# Variants of a minibinder against an AraC effector-binding domain-containing protein

Target sequence, from an AraC effector-binding domain-containing protein of Pseudomonadota: MQGQVKIINFPATSVAMLTHYGQAELINETAARFIEWRKTTGYSPVASSQTYGIAPHDPTLTPPDEFEFHICGTVKSPISEDNRFGVINSVIPAGRCAVLRHQGSHDVLPELAKTLYRDWLPESGEELRDFPLFFHYHNFVHEVAEHELLTDIYLPLK

Starting minibinder, 92 residues: SNMTSAELAARILELEAEFNETVREGARAGRRGRRRARARLREILREQAELLRALEATPDDVDELADDLRDRIFALELVYPYLVYMGDGDND

Predicted structure:
């Protein structure tokens, strides 16, 4: 773990964001709404934009009806927030982050996030800043084989 | 495979229904059942992705159909790791 984690300066990143709060099993509906917004408005085209997920809570400690997840796509200019989808402007703030790059299936991402908090952070001498852990999804299984999936896990540090 | 585009699409949707049932079963299960559910959700997504690629390779005009199915698979893929951990208070 220690040798695989890097510390980088993450640049402030403007995003369009749709928040899911509530029952975790309904988050796929939130994702579908974000994708529809993305396709119909063109502010964050899939071919030229990045996809992030912001996960404010440890999923093993979150009640099933209080799950929170923010689906983000990068934008080059502010979006119109007068839209029927609920998509808003936000920023992933600049600053130091621990980064763990994972190649492979997404099914282990929550476990990897947990090991960053439990194993890496206490041994690192670093302190968390007030921004949640977030994922950078570089590709998806409909684009590449599962073993070629690439995801960066960011843990914001002071 | 000799599956038609309609048959491929139908299979992707059948797997989506199984995905949703597996999530519900996992939510009611103990630790071992949740582990099995996670493994099955991963397999469902892999199968759906393969079927989508097969659909896109057919000679039929499937652009709108494939686009809709891709969005459905993308939505499931984005969130499924969290679905297998929610509400379990994992005691492993």
């Amino acid at each position: 773990m220690q040798g695989q984690v890097k510390i980088i300066n993450f640049p402030a990143t403007s995003v369009a964001m749709l928040t899911h709060y509530g029952q975790a099993e309904l988050i796929n509906e939130t994702a579908a709404r974000f994708i529809e917004w993305r396709k119909t408005t063109g502010y964050s085209p899939v071919a030229s934009s990045q996809t992030y997920g912001i996960a404010p809570h440890d999923p093993t400690l979150t009640p099933p009806d209080e799950f929170e997840f923010h689906i983000c796509g990068t934008v080059k200019s502010p979006i119109s927030e007068d839209n029927r989808f609920g998509v808003i402007n936000s920023v992933i703030p600049a600053g130091r982050c621990a980064v763990l790059r994972h190649q492979g299936s997404h099914d282990v991402l929550p476990e990897l996030a947990k090991t960053l908090y439990r194993d890496w952070l206490p041994e690192s001498g670093e302190e968390l800043r007030d921004f949640p852990l977030f994922f950078h999804y570089h590709n998806f299984v409909h684009e590449v084989a599962e073993h070629e999936l690439l995801t960066d896990i960011y843990l914001p540090l002071k | 495979s000799n599956m038609t585009s309609a048959e491929l699409a139908a299979r992707i949707l059948e797997l989506e229904a199984e995905f949703n049932e597996t999530v519900r079963e996992g939510a009611r299960a103990g630790r071992r059942g949740r582990r099995r559910a996670r493994a099955r959700l991963r397999e469902i997504l892999r199968e759906q992705a393969e079927l989508l690629r097969a659909l896109e390779a057919t000679p039929d005009d499937v652009d709108e159909l494939a686009d809709d199915l891709r969005d459905r698979i993308f939505a499931l893929e984005l969130v499924y790791p969290y679905l297998v951990y929610m509400g379990d208070g994992d005691n492993d």

The binder meets the target mainly through its third helix. Binder Phe74, Leu78, Val79 and Tyr82 lie along a nonpolar surface that includes target Ile27, Ile35, Phe67, Phe69, Ile71, Phe135 and Phe140. Around it, binder aspartates pair with target Lys39, and Arg42 of the binder's second helix pairs with target Asp107 and Glu146.

All structures and effects on binding described here are computed, and none is measured. Each variant is compared with the baseline, the best design up to that point.

## 1. Tyr82Ile

Tyr82Ile scores far above the starting design and becomes the baseline. The tyrosine, on helix 3, rests against target Ala55, Pro59, Phe67, Phe69 and Phe135. Isoleucine keeps the contact with target Phe69 but otherwise meets Ile27 and Ile71. Other contacts shift too: binder Phe74 reaches target Val46, and binder Asp68 replaces Asp67 as a partner of target Lys39. A compact aliphatic side chain may let the whole helix seat better on this nonpolar surface.

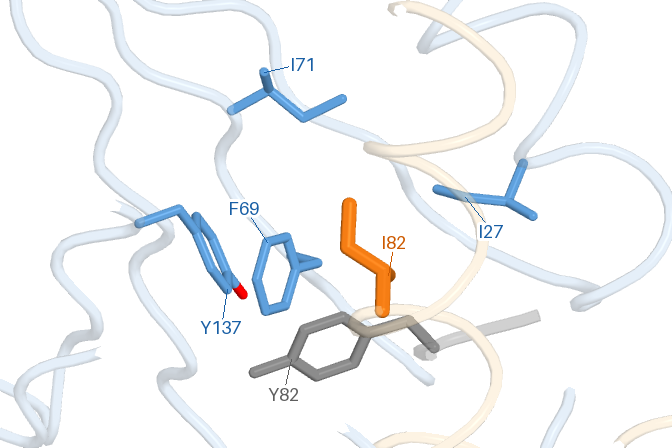
Tyr82Ile, with the old binder overlaid on the new pose, showing the old side chain in gray, the new one in orange and target Ile27, Phe69, Ile71 and Tyr137 in blue. Each close-up shows one of several predicted models, with close polar atoms joined by dashes; some don't hold up in repeat predictions, and the text doesn't count them.

## 2. Ala75Phe and Pro81Phe

Together, Ala75Phe and Pro81Phe are computed to be strongly unfavorable, and neither is kept. Both enlarge helix 3 residues that face the target. Position 75 keeps target Ile35 and adds Ala31, while position 81 keeps target His106 and Tyr137 and adds Phe69, Leu109 and Phe135. However, binder Tyr80 loses its packing against target His106 and Asp107, and binder Glu77 loses its packing against target His142. One or both rings may be too bulky to fit without displacing their neighbors.

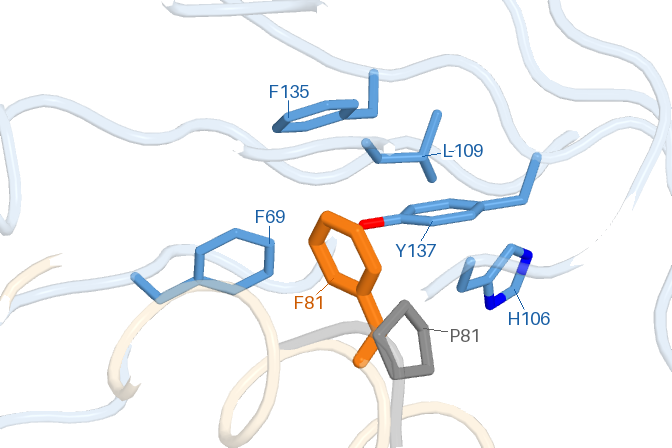
Pro81Phe among target Phe69, His106, Leu109, Phe135 and Tyr137.

## 3. Phe74Leu

The Phe74Leu variant scores about level with the baseline, so phenylalanine stays. At this helix 3 position, leucine touches the same target residues as the ring: Ile35, Val46, Phe140 and His142. The patch appears to accept nonpolar bulk without requiring an aromatic group.

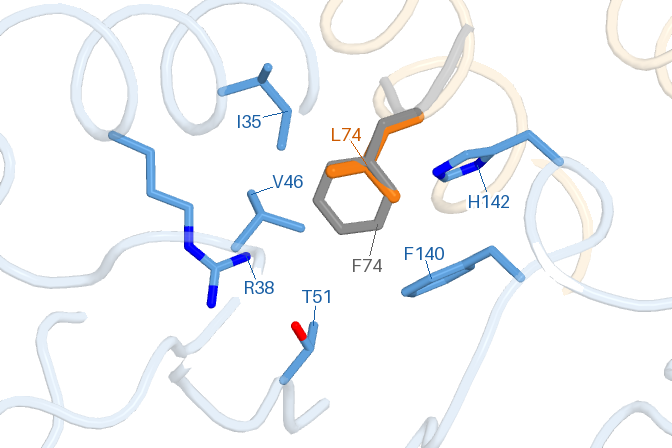
Phe74Leu with target Ile35, Val46, Phe140 and His142 nearby.

## 4. Asn91Ile

Asn91Ile is computed to be neutral and is not carried forward. The position lies at the end of helix 3, where neither side chain makes a lasting contact with the target. This probably explains why trading a polar amide for a hydrocarbon matters so little.

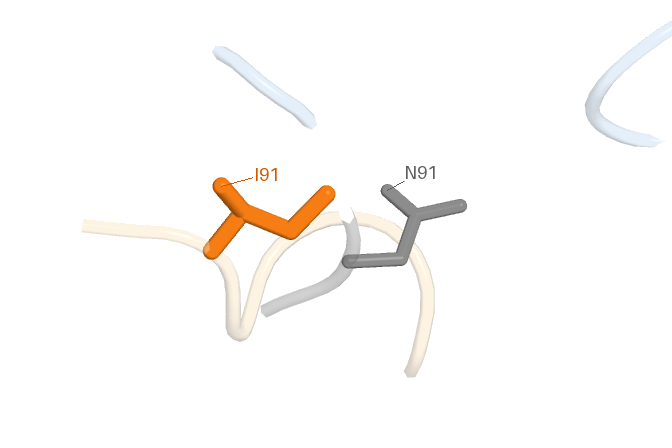
Asn91Ile, with the old binder overlaid on the new pose and no target residue near enough to draw.

## 5. Leu45Gly

With Leu45Gly, the design scores far below the baseline, and leucine is retained. Both residues only graze target Val141 from helix 2, so the interface contacts do not explain the drop. Glycine favors helices poorly and has no side chain to bury, which suggests damage to the binder's own fold.

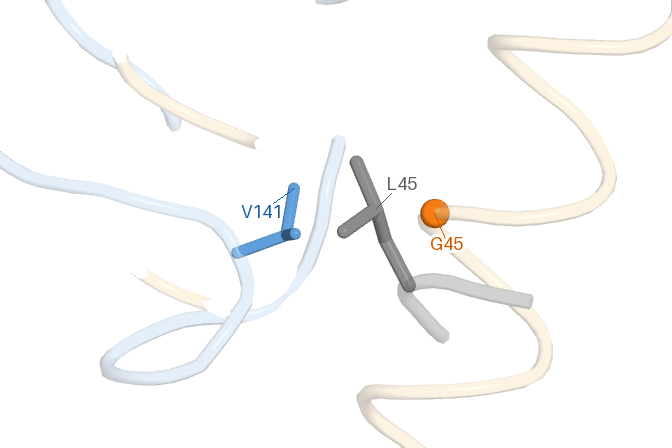
Leu45Gly beside target Val141.

## 6. Leu52Ile and Leu83Pro

The combination of Leu52Ile and Leu83Pro scores far below the baseline and is set aside. On helix 2, isoleucine packs against target His142, which Leu52 only brushes. On helix 3, proline gives up the contact of Leu83 with target Ala24. Further along that helix, binder Phe74 loses target Val46, binder Ala75 loses target Ile35, and binder Glu77 loses a hydrogen bond to the backbone of target His142. Proline cannot donate a helical hydrogen bond and could distort the main binding helix. It is the likelier cause, although neither mutation is tested alone.

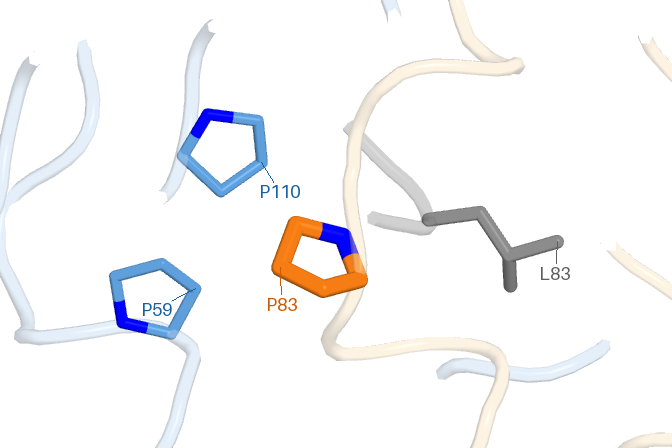
Leu83Pro near target Pro59 and Pro110, with the old binder overlaid on the new pose.

## 7. Arg42Met

Arg42Met leaves the computed outcome essentially unchanged, and the baseline stands. The helix 2 arginine forms salt bridges with target Asp107 and Glu146, whereas methionine only leans against Glu146. Binder Arg46, one turn away, gains a salt bridge to that glutamate and may compensate for the lost charge.

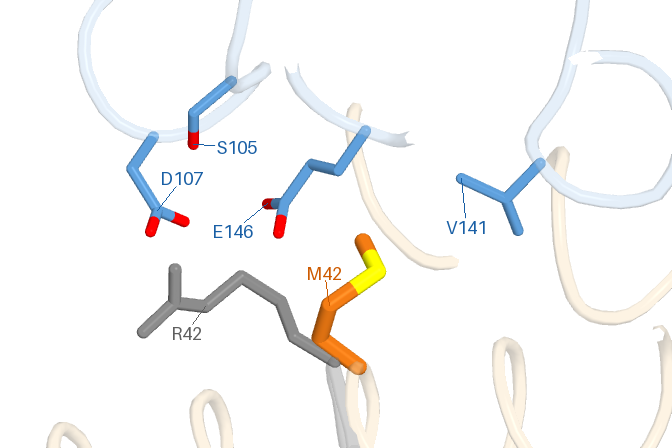
Arg42Met with target Ser105, Asp107, Val141 and Glu146.

## 8. Tyr80Ser

Tyr80Ser is computed to be strongly unfavorable, so tyrosine remains. From helix 3, the tyrosine lies against target His106 and Asp107 and hydrogen-bonds to the latter. The much shorter serine scarcely reaches His106. The salt bridge from binder Asp68 to target Lys39 also disappears, as does the hydrogen bond from binder Glu77 to the backbone of target His142. A large side chain here may help hold the helix in position, though this variant cannot separate the role of the ring from that of its hydrogen bond.

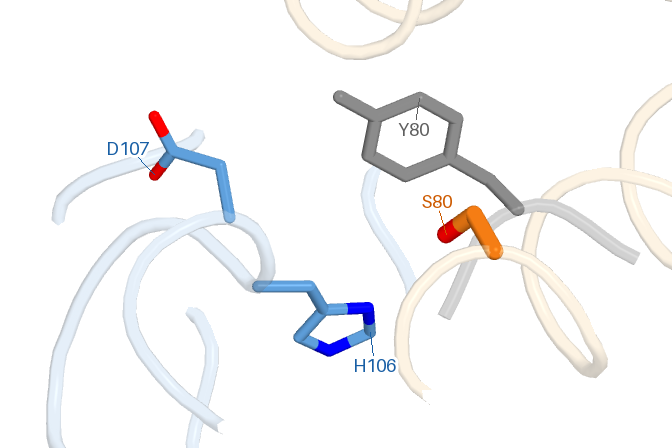
Tyr80Ser next to target His106 and Asp107.

## 9. Asn20Leu and Phe74Tyr

A variant carrying Asn20Leu and Phe74Tyr scores on a par with the baseline and is not adopted. On helix 1, leucine replaces a hydrogen bond to target Asn28 with simple packing. Binder Tyr74 preserves the contacts of the phenylalanine and adds hydrogen bonds to target Arg38 and Thr51. These bonds may only repay the cost of removing the hydroxyl from water, or the two mutations may offset each other.

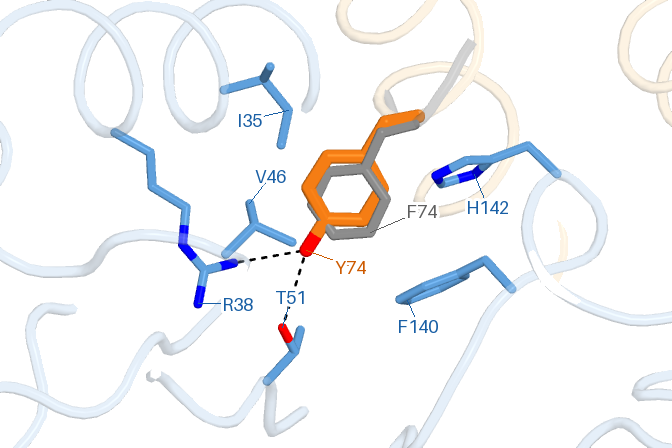
Phe74Tyr among target Ile35, Arg38, Val46, Thr51, Phe140 and His142.

## 10. Pro81Ile and Asp88Ala

Pro81Ile with Asp88Ala scores above the baseline, and both helix 3 mutations are carried forward alongside Tyr82Ile. Isoleucine keeps the proline's contacts with target His106 and Tyr137 and adds Phe140. Alanine gives up the aspartate's salt bridge to target Lys114, stays against target Pro110 and also meets Pro59. Meanwhile, binder Tyr80 loses its packing and hydrogen bond with target Asp107.

Removing a proline plausibly steadies the helix, and a methyl group may suit the two target prolines better than a carboxylate. Because the mutations arrive together, neither can be given the credit alone.

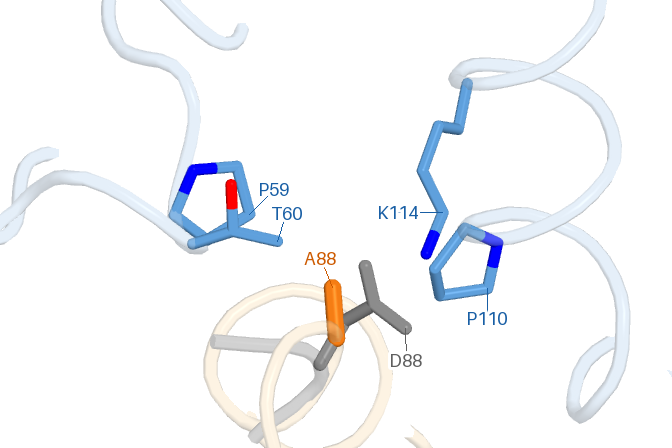
Asp88Ala with target Pro59, Thr60, Pro110 and Lys114.

## 11. Tyr85Glu

Against the new baseline, Tyr85Glu is computed to be neutral and is not kept. The helix 3 tyrosine contacts target Ala55, Pro59, Phe67, Phe69, Pro110 and Phe135, and glutamate retains all but Pro110. Its methylene groups may supply some of the same packing, but the contacts do not explain why a charge is tolerated in such nonpolar surroundings.

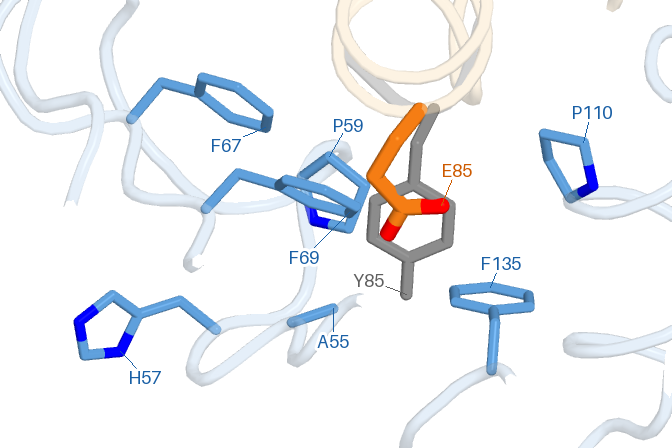
Tyr85Glu among target Ala55, Pro59, Phe67, Phe69, Pro110 and Phe135.

## 12. Phe74Leu and Ile82Glu

Paired, Phe74Leu and Ile82Glu score below the baseline, which stays as it is. Leucine again reproduces the contacts of the phenylalanine. Glutamate remains against target Ile27, Phe69 and Ile71 but loses Phe67, and none of these residues can balance its charge. Since Phe74Leu alone is neutral on the earlier baseline, the penalty probably comes from placing a carboxylate in this hydrophobic pocket.

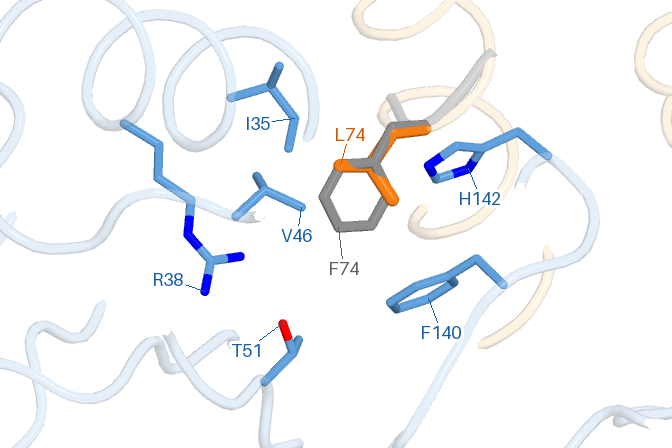
Phe74Leu in the double variant, near target Ile35, Val46, Phe140 and His142.

## 13. Phe74Met

Phe74Met scores about the same as the baseline, and phenylalanine is retained. Flexible and nonpolar, methionine covers target Ile35, Val46, Phe140 and His142 just as the ring does. As with leucine, the result suggests that exact shape matters little on this patch.

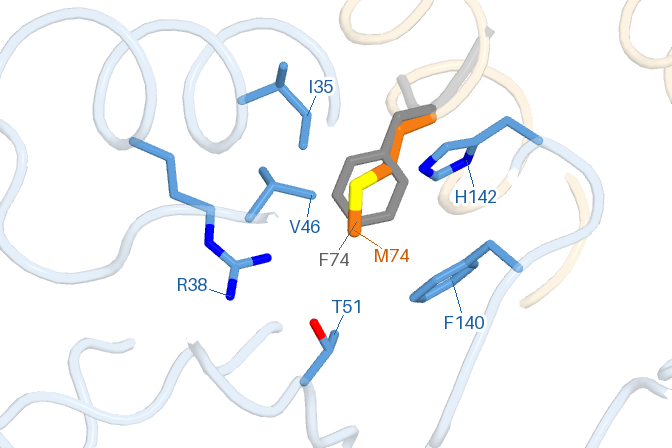
Phe74Met with target Ile35, Arg38, Val46, Thr51, Phe140 and His142.

## 14. Asn20His and Ala49Gly

The computed effect of Asn20His with Ala49Gly is negligible, and neither enters the baseline. Histidine loses the asparagine's hydrogen bond to target Asn28, and glycine, on helix 2, loses most of the alanine's contact with target Val141. Elsewhere, binder Leu52 and Ile73 meet target His142, and binder Arg53 hydrogen-bonds to the backbone of target Val144. The lost contacts may be minor, or the new ones may make up for them.

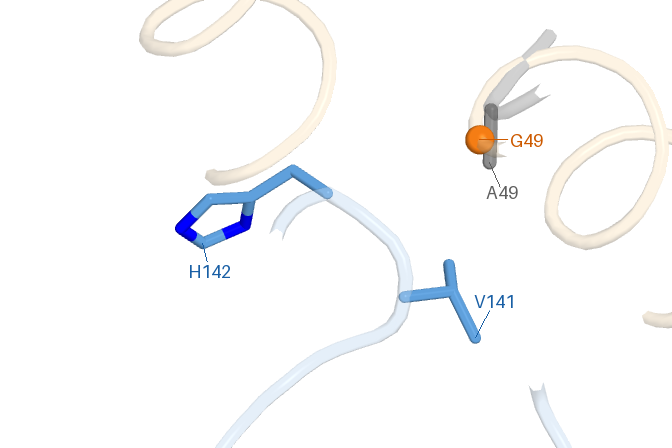
Ala49Gly beside target Val141 and His142.

## 15. Tyr80Phe

Tyr80Phe scores level with the baseline and is not adopted. In this baseline the tyrosine only skims target Ser105, His106 and Asp107, while phenylalanine packs against the last two. The hydroxyl thus appears dispensable. Taken with the large penalty for serine on the earlier baseline, this points to the ring as the useful part of the side chain.

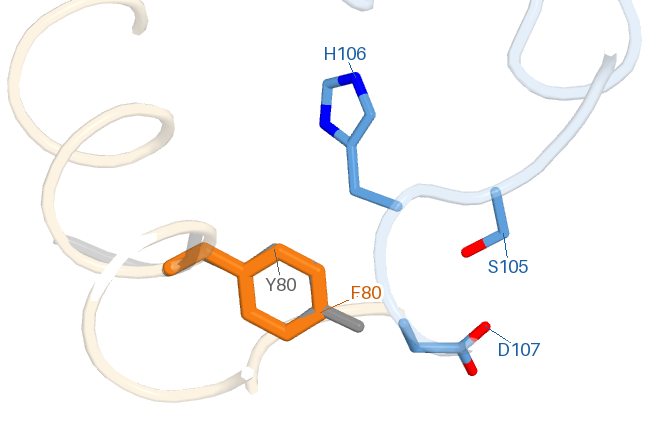
Tyr80Phe with target Ser105, His106 and Asp107.

## The best design

The best design combines Pro81Ile, Tyr82Ile and Asp88Ala. It scores far above the starting design, and its interface is predicted with confidence.

Final sequence: SNMTSAELAARILELEAEFNETVREGARAGRRGRRRARARLREILREQAELLRALEATPDDVDELADDLRDRIFALELVYIILVYMGAGDND

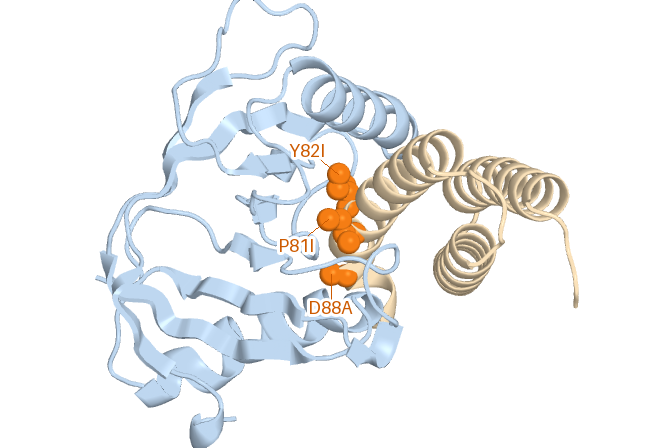
The final complex, with the target in pale blue, the binder in pale orange and the side chains that differ from the start as orange spheres.

## What this target wants from a binder

The predictions favor an unbroken helix that presents a nonpolar face to the target. The clearest preference is at binder position 82, where compact, aliphatic isoleucine sits against target Ile27, Phe67, Phe69 and Ile71 and far outperforms tyrosine. Binder Leu78 and Val79 extend this face, though neither is varied. Isoleucine at 81 and alanine at 88 are favored as a pair. Position 80 appears to need a ring near target His106, with or without a hydroxyl, while position 74 accepts phenylalanine, leucine or methionine.

Polar contacts surround this core in the model. Binder Glu77 hydrogen-bonds to target His142 and the backbone of Val141, and binder Asp68 and Asp71 pair with target Lys39, but their importance is untested. Binder positions 20, 42, 49, 85 and 91 tolerate the substitutions tried.

The predictions disfavor glycine at binder position 45 and serine at 80. Less certainly, because the evidence comes from double variants, they also disfavor a negative charge at 82, proline at 83, and phenylalanines at both 75 and 81. Overall, they appear to reward nonpolar side chains of fitting size on well-formed helices more than extra bulk or additional polar bonds.